# Fitting a nanobody to a SLAP domain-containing protein

The surface this nanobody covered, on a SLAP domain-containing protein from Gracilibacillus, had three parts: a helix mixing polar and greasy side chains, a largely hydrophobic strand, and a serine-rich loop. Every structure and binding effect described here was predicted by computation, not measured.

Target sequence: MQQLIFTEAWDRTISSQDRQRLETLFQQTKDTAHHDLSFTIVRIAVNHHNHLLVTVLIHNTSNQTIDLTCETIHLLSNKQFLSKLSITDPRLRLPTNTSMPWTFIFTDVTQPAEIDSSSMEMVTQA

Starting nanobody: QVQLVESGGGLVQPGRSLRLSCAASGYTFGINVAAWYRQAPGKQRELVASIINSGSTYYADSVKGRFTISRDNGKNTVYLQMNSLKPEDTAVYYCNVDFSDYWGQGTQVTVSS

Here is the predicted structure of the unmutated complex.
Amino acid sequence: MQQLIFTEAWDRTISSQDRQRLETLFQQTKDTAHHDLSFTIVRIAVNHHNHLLVTVLIHNTSNQTIDLTCETIHLLSNKQFLSKLSITDPRLRLPTNTSMPWTFIFTDVTQPAEIDSSSMEMVTQA
Amino acid sequence: QVQLVESGGGLVQPGRSLRLSCAASGYTFGINVAAWYRQAPGKQRELVASIINSGSTYYADSVKGRFTISRDNGKNTVYLQMNSLKPEDTAVYYCNVDFSDYWGQGTQVTVSS
Repeated sequence: MQQLIFTEAWDRTISSQDRQRLETLFQQTKDTAHHDLSFTIVRIAVNHHNHLLVTVLIHNTSNQTIDLTCETIHLLSNKQFLSKLSITDPRLRLPTNTSMPWTFIFTDVTQPAEIDSSSMEMVTQA
Repeated sequence: QVQLVESGGGLVQPGRSLRLSCAASGYTFGINVAAWYRQAPGKQRELVASIINSGSTYYADSVKGRFTISRDNGKNTVYLQMNSLKPEDTAVYYCNVDFSDYWGQGTQVTVSS
């Protein structure tokens, strides 16, 4: 029932290796979500503007479409608030039982290269 | 740039065990996704096991119940415990983290009587 989808931009640019890796991660994580909307962190990077890039697999395991433009995304480290992001990209609308990869960019994290990412979590506002 | 160094391979008899280690360096963040792959001569590299930060694991059917992937908390080290080894487990074993494009040299595991 759960399906993995890619936006057109992801579909055109993703390497065949990374597509296989995302499919495997999807199979590994699609049935382990504890909430209707969840994020599995794949990798973290810092770009040349000193912004924190967090690549995730987003799972909507609910029976409803979830529009992330109606949500605030919180980034936590060691259960402590690190940053938040309000979504404006209309492509972040996930149909029922759909998972999708995405890279979120956090521009207001102080010293992003020094973050302890081992306990990093991404959640919507509770 | 990420560098991966696999170790712990060797020649062992069927039914024996080996423990593989993977040291990741040049990595500024903790590992979020860790995996072991293997490649036998003339075959494609295949996923063997994977672990993510939540502790959730995946195993290929051919190794379920025999292999265990783990990681060291707070360190960039990944392990594969391989029990009840069979000749078909013979391959070069590679680790990979966070979908890196960079691969190490791997470590040879040979299971033969």

Numbering runs sequentially along each chain and follows no antibody scheme. At the start, the binder's CDR1 loop lay against the target's strand and loop, CDR2 met the helix at target Q28, and CDR3 bridged helix and strand. Each mutant was made from, and compared with, the best design so far, called the incumbent. All substitutions were in the binder.

Mutant 1 was I52T+D98N. In CDR2, I52 grazed target L25, Q28, T29 and T40, while D98 in CDR3 rested against target R43. The pair made the nanobody bind far better in the prediction, and this became the incumbent. T52 kept the same light contacts, N98 added a backbone hydrogen bond to R43, and binder F29 and N32 gained hydrogen bonds to target S117. The binder may have settled more snugly, though neither substitution was tested alone.

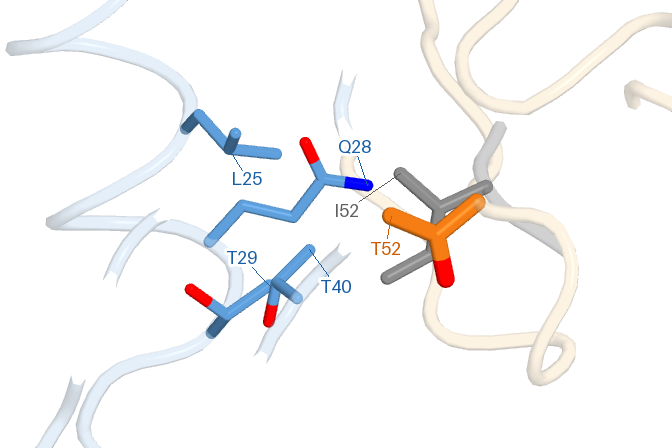
I52T beside target L25, Q28, T29 and T40, with the old side chain gray, the new one orange and target residues blue. Each close-up shows one of several predicted models, with close polar atoms joined by dashes; the discussion ignores those that don't recur across predictions.

Mutant 2, F29V, shrank a CDR1 residue that lay against target I44, A45, V46 and A113 and shared a backbone hydrogen bond with S117. Once it was in the sequence, predicted affinity was about unchanged, and the incumbent stayed. Valine retained only the I44 contact, suggesting that the aromatic ring contributed less than its footprint implied.

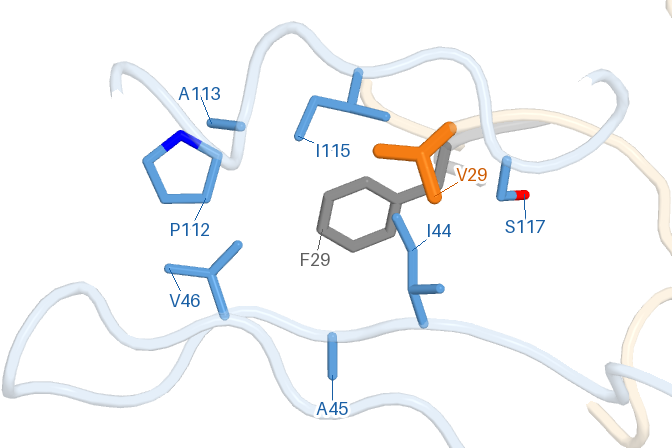
F29V near target I44, A45, V46 and A113.

Mutant 3, F29A+N32P, changed that phenylalanine along with N32, which touched target I41 and V42 and hydrogen-bonded to S117. Following these substitutions, modelled binding was greatly reduced. A29 met target I115, and P32 spread along I41 to I44. Binder N53 and N98 lost hydrogen bonds to target S118 and R43 respectively, although N98 gained one to I44. Proline, which cannot donate hydrogen bonds, seemed the likelier cause.

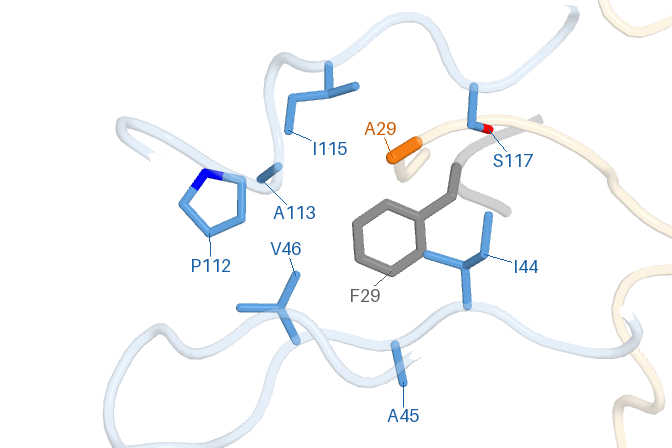
F29A near target I44, A113, I115 and S117.

Mutant 4, F29G, removed the side chain covering target I44 to V46 altogether. It made the nanobody bind much as before in the prediction and was not kept. G29 only brushed target I115, D116 and S117, while binder G30 gained a backbone hydrogen bond to D116 and binder S56 leaned on target Q28. Those gains may have compensated, but the ring again looked dispensable.

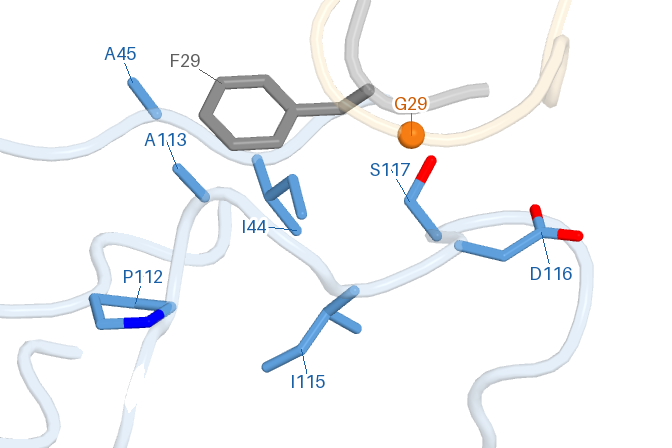
F29G near target I44, I115, D116 and S117.

Mutant 5 was F99V+S100K in CDR3. F99 nestled among target R21, L22, L25 and V42, its backbone hydrogen-bonding to R21 and R43, and the S100 backbone also bonded to R21. With both substitutions in place, expected affinity was far lower. No reliable binding arrangement emerged. Valine may have underfilled the space between helix and strand, or lysine may have been repelled by the target's arginines.

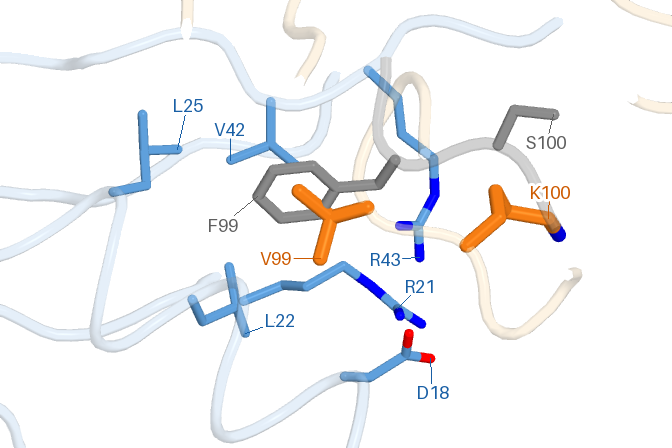
F99V+S100K among target R21, L22, L25, V42 and R43.

Mutant 6, S56R+N98H, altered two residues whose backbones hydrogen-bonded to the target, S56 to Q28 and N98 to R43. Following the change, predicted binding was sharply reduced, and the nanobody's placement became uncertain. Both replacements were bulkier and could have crowded these close backbone contacts, but their effects could not be separated.

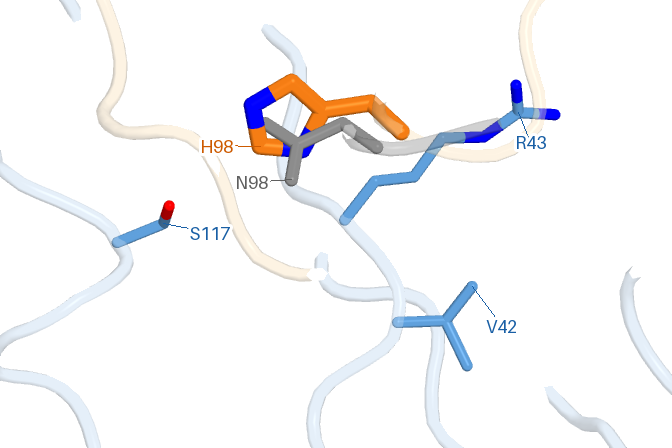
N98H beside target V42, R43 and S117.

Mutant 7 was G30S+S56H. The backbone of G30 hydrogen-bonded to target S117, and that of S56 to target Q28. The pair made the modelled nanobody bind far worse. Yet S30 added a hydrogen bond to S117, H56 added one to target T32, and binder T28 and F29 gained contacts. Meanwhile, binder F29 and N32 lost their hydrogen bonds to S117, so the new contacts may have come at the price of displacing N32.

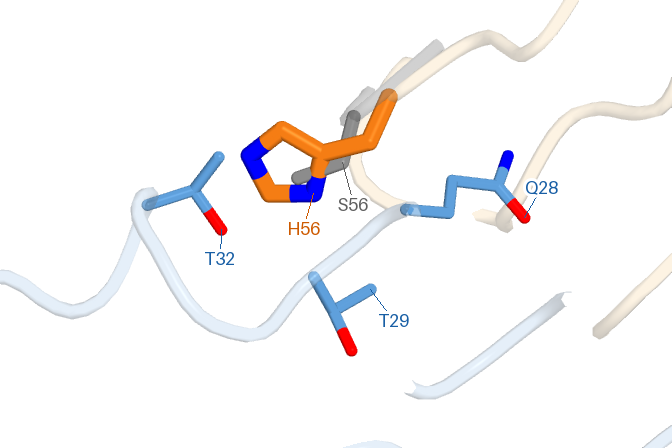
S56H beside target Q28, T29 and T32.

Mutant 8, I31R, replaced a CDR1 residue that only skimmed target S118. Once arginine was in the sequence, computed affinity was much lower, with no dependable model of the complex. So faint an original contact did not explain the loss. Isoleucine may instead have helped shape CDR1.

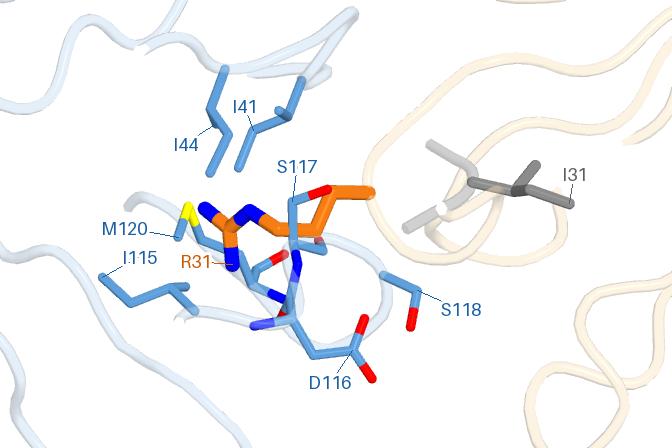
I31R laid onto the incumbent's pose, near target D116, S117 and S118.

Mutant 9, I31F+N32L, changed both the isoleucine near target S118 and the asparagine bonded to target S117. Following the two substitutions, predicted binding fell steeply, and the nanobody could not be placed with confidence. Leucine resembles asparagine in size but lacks its amide, so lost hydrogen bonds were one plausible cause and phenylalanine's bulk another.

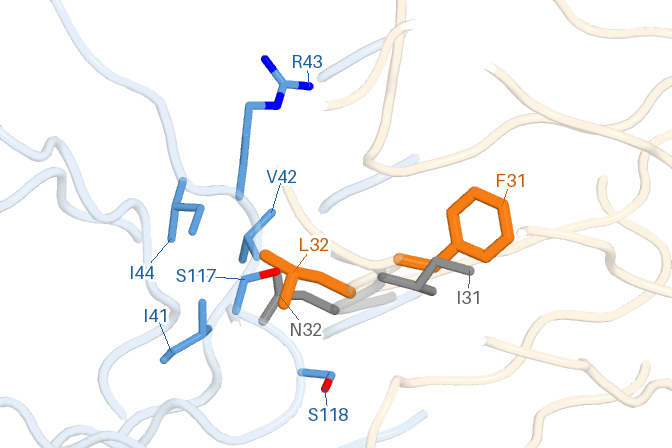
I31F+N32L near target I41, V42, S117 and S118.

Mutant 10, N32Q, lengthened the side chain lying among target I41, V42 and S117 by one carbon. This alone made the nanobody bind far worse in the prediction and left its position unresolved. Since glutamine retains the amide, the site appeared to depend on reach as well as polarity.

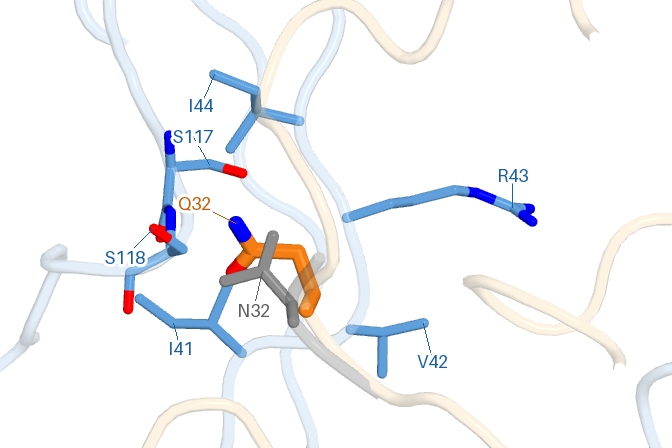
N32Q laid onto the incumbent's pose, near target I41, V42 and S117.

Mutant 11, S56T, added a methyl group to the CDR2 serine whose backbone bonded to target Q28. With threonine in the sequence, expected affinity was far lower, and no trustworthy arrangement was found. The hydroxyl survived, so the trouble was perhaps extra bulk beside the helix or a shift in the backbone's preferred shape.

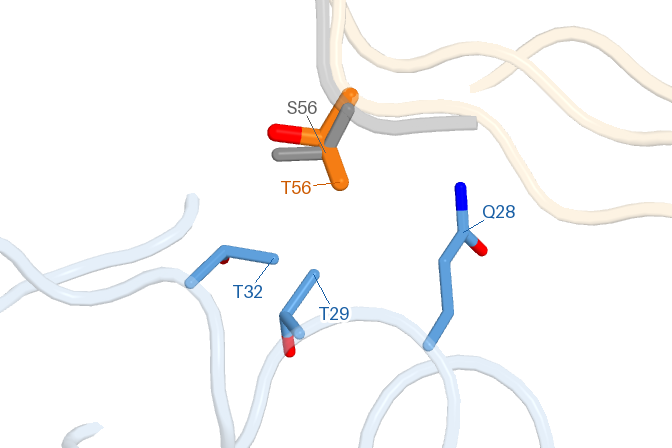
S56T laid onto the incumbent's pose, beside target Q28, T29 and T32.

Mutant 12, S50L, replaced another CDR2 serine, this one hydrogen-bonded to target Q28 through its side chain. Following the substitution, modelled binding was heavily reduced and the complex was poorly defined. Leucine could not supply that bond and probably crowded the helix too.

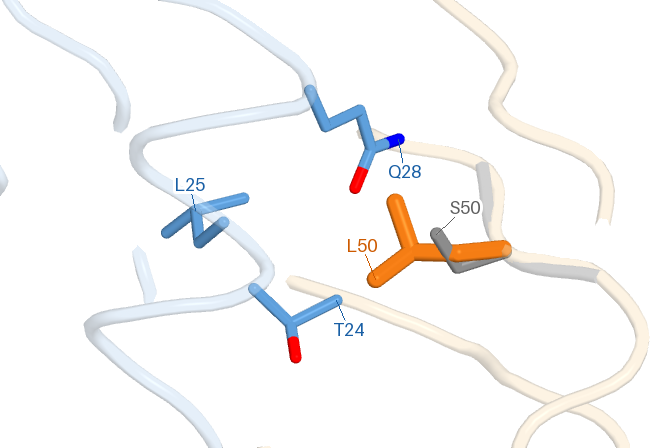
S50L laid onto the incumbent's pose, beside target T24, L25 and Q28.

Mutant 13 was Y58A+N98H. Y58 in CDR2 leaned on target Q28, and N98 lay against target R43. Together the substitutions were predicted to make the nanobody bind far worse, without a clear docking position. Both mutants carrying N98H had now fared badly, casting suspicion on histidine, although losing the tyrosine ring could also have been responsible.

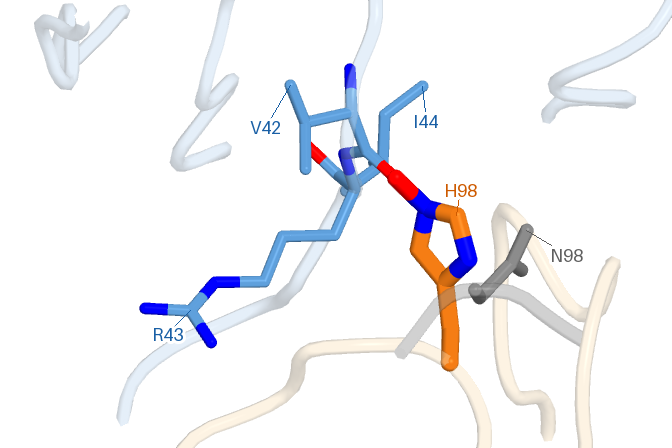
N98H beside target V42, R43 and I44.

Mutant 14, I31F+N32V, returned to the residues facing target S118 and S117. Once both substitutions were in the sequence, predicted affinity was lower. F31 hardly reached the loop, and V32 touched target I41, V42, I44 and S117 without hydrogen-bonding. Binder F29 and N98 also lost backbone bonds. The drop was milder than with I31F+N32L, suggesting that compact valine fitted position 32 more easily than leucine.

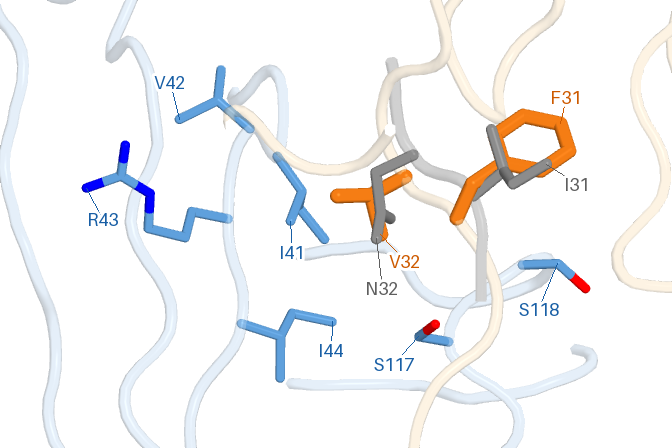
I31F+N32V near target I41, V42, I44, S117 and S118.

Mutant 15, T28I, changed a CDR1 residue that had no lasting contact with the target. Following it, predicted binding was enhanced, and this mutant became the incumbent, carrying I52T+D98N as well. Isoleucine made no consistent contact either, so the interface offered no direct explanation. An effect on the shape of CDR1 was possible.

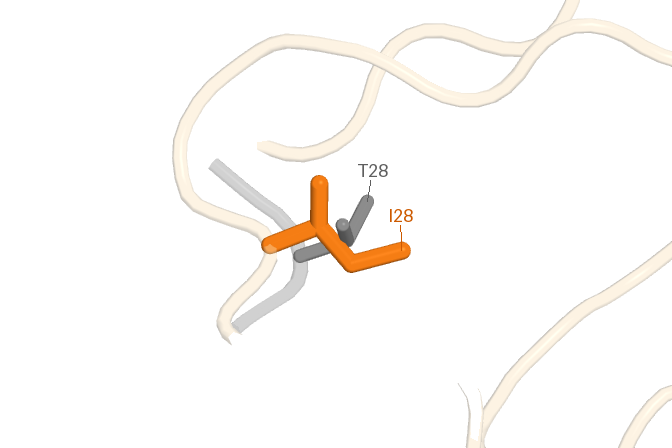
T28I, with no target residue close enough to be drawn.

Mutant 16 was F29L+N32L. In the new incumbent, F29 still covered target I44 to V46 and A113, and N32 still bonded to target S117. The pair made the modelled nanobody bind far worse. L29 held on to I44, A113 and S117, while L32 lay along target I41 to I44 without the amide's hydrogen bonds, and binder N98 no longer pressed against target R43. Given the tolerance of position 29, N32L was the likelier cause.

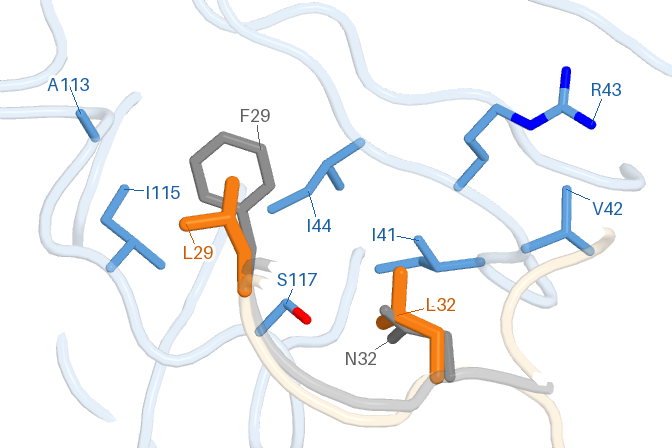
F29L+N32L near target I41, V42, R43, I44, A113 and S117.

Mutant 17, F29G+N98D, removed the ring over target I44 to V46 and restored the original aspartate beside target R43. With both in the sequence, computed affinity was far lower, and the binding geometry was uncertain. Because F29G alone had been about neutral in the previous incumbent, this pointed to a preference for asparagine at 98, even though aspartate might seem the natural partner for an arginine.

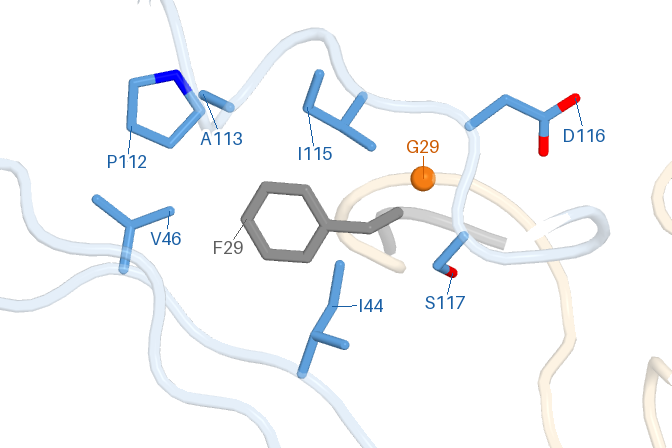
F29G near target I44, V46, A113 and S117.

Mutant 18 was S56D+N98S. In this incumbent, S56 hydrogen-bonded to target T32 as well as Q28, and N98 still held target R43. Following the substitutions, predicted binding was greatly reduced, and no convincing complex emerged. Aspartate may have been too large or too charged for the spot beside the helix, and serine may have offered R43 too little surface.

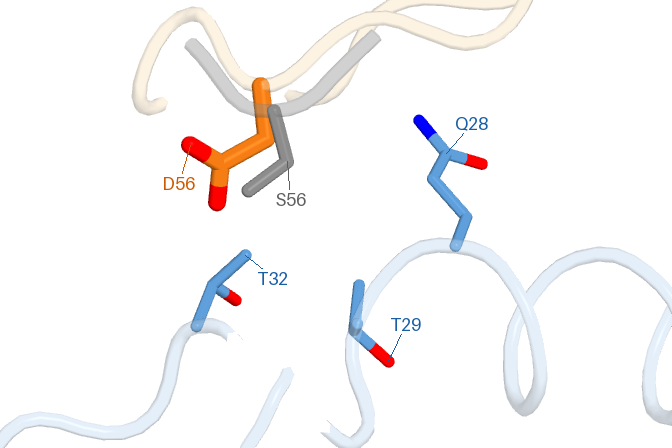
S56D laid onto the incumbent's pose, beside target Q28, T29 and T32.

The best design overall was mutant 15, carrying T28I+I52T+D98N. It was predicted to bind far better than the starting nanobody, with moderate confidence in the modelled interface.

Final nanobody: QVQLVESGGGLVQPGRSLRLSCAASGYIFGINVAAWYRQAPGKQRELVASITNSGSTYYADSVKGRFTISRDNGKNTVYLQMNSLKPEDTAVYYCNVNFSDYWGQGTQVTVSS

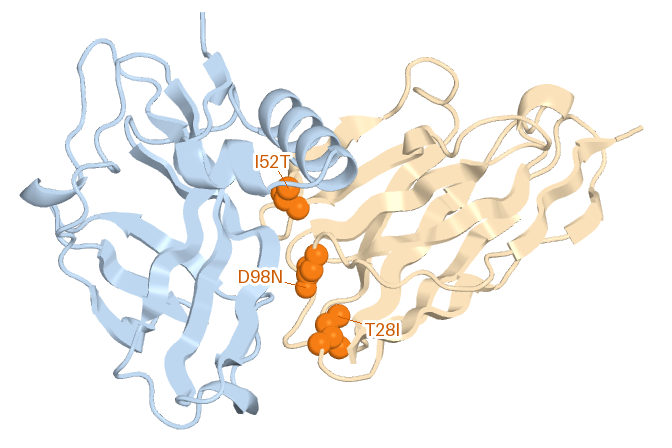
The whole final complex, with the target pale blue, the binder pale orange and the side chains of T28I+I52T+D98N as orange spheres.

Against this target, the predictions favored compact polar side chains at closely fitted sites. At binder position 32, that meant asparagine hydrogen-bonding to target S117. In CDR2, it meant serines at 50 and 56 facing target Q28. In CDR3, they favored neutral asparagine at 98 against target R43 and a large hydrophobic phenylalanine at 99 among target R21, L22, L25 and V42. The evidence for those two, as for keeping binder Y58 against the helix, came only from paired substitutions.

The predictions also favored isoleucine at binder positions 28 and 31 despite little or no target contact, whereas position 29 touched several target residues yet tolerated valine or glycine. They argued against lengthening position 32 or making it hydrophobic, enlarging either serine even modestly, and trading the existing hydrogen bonds for extra greasy contact.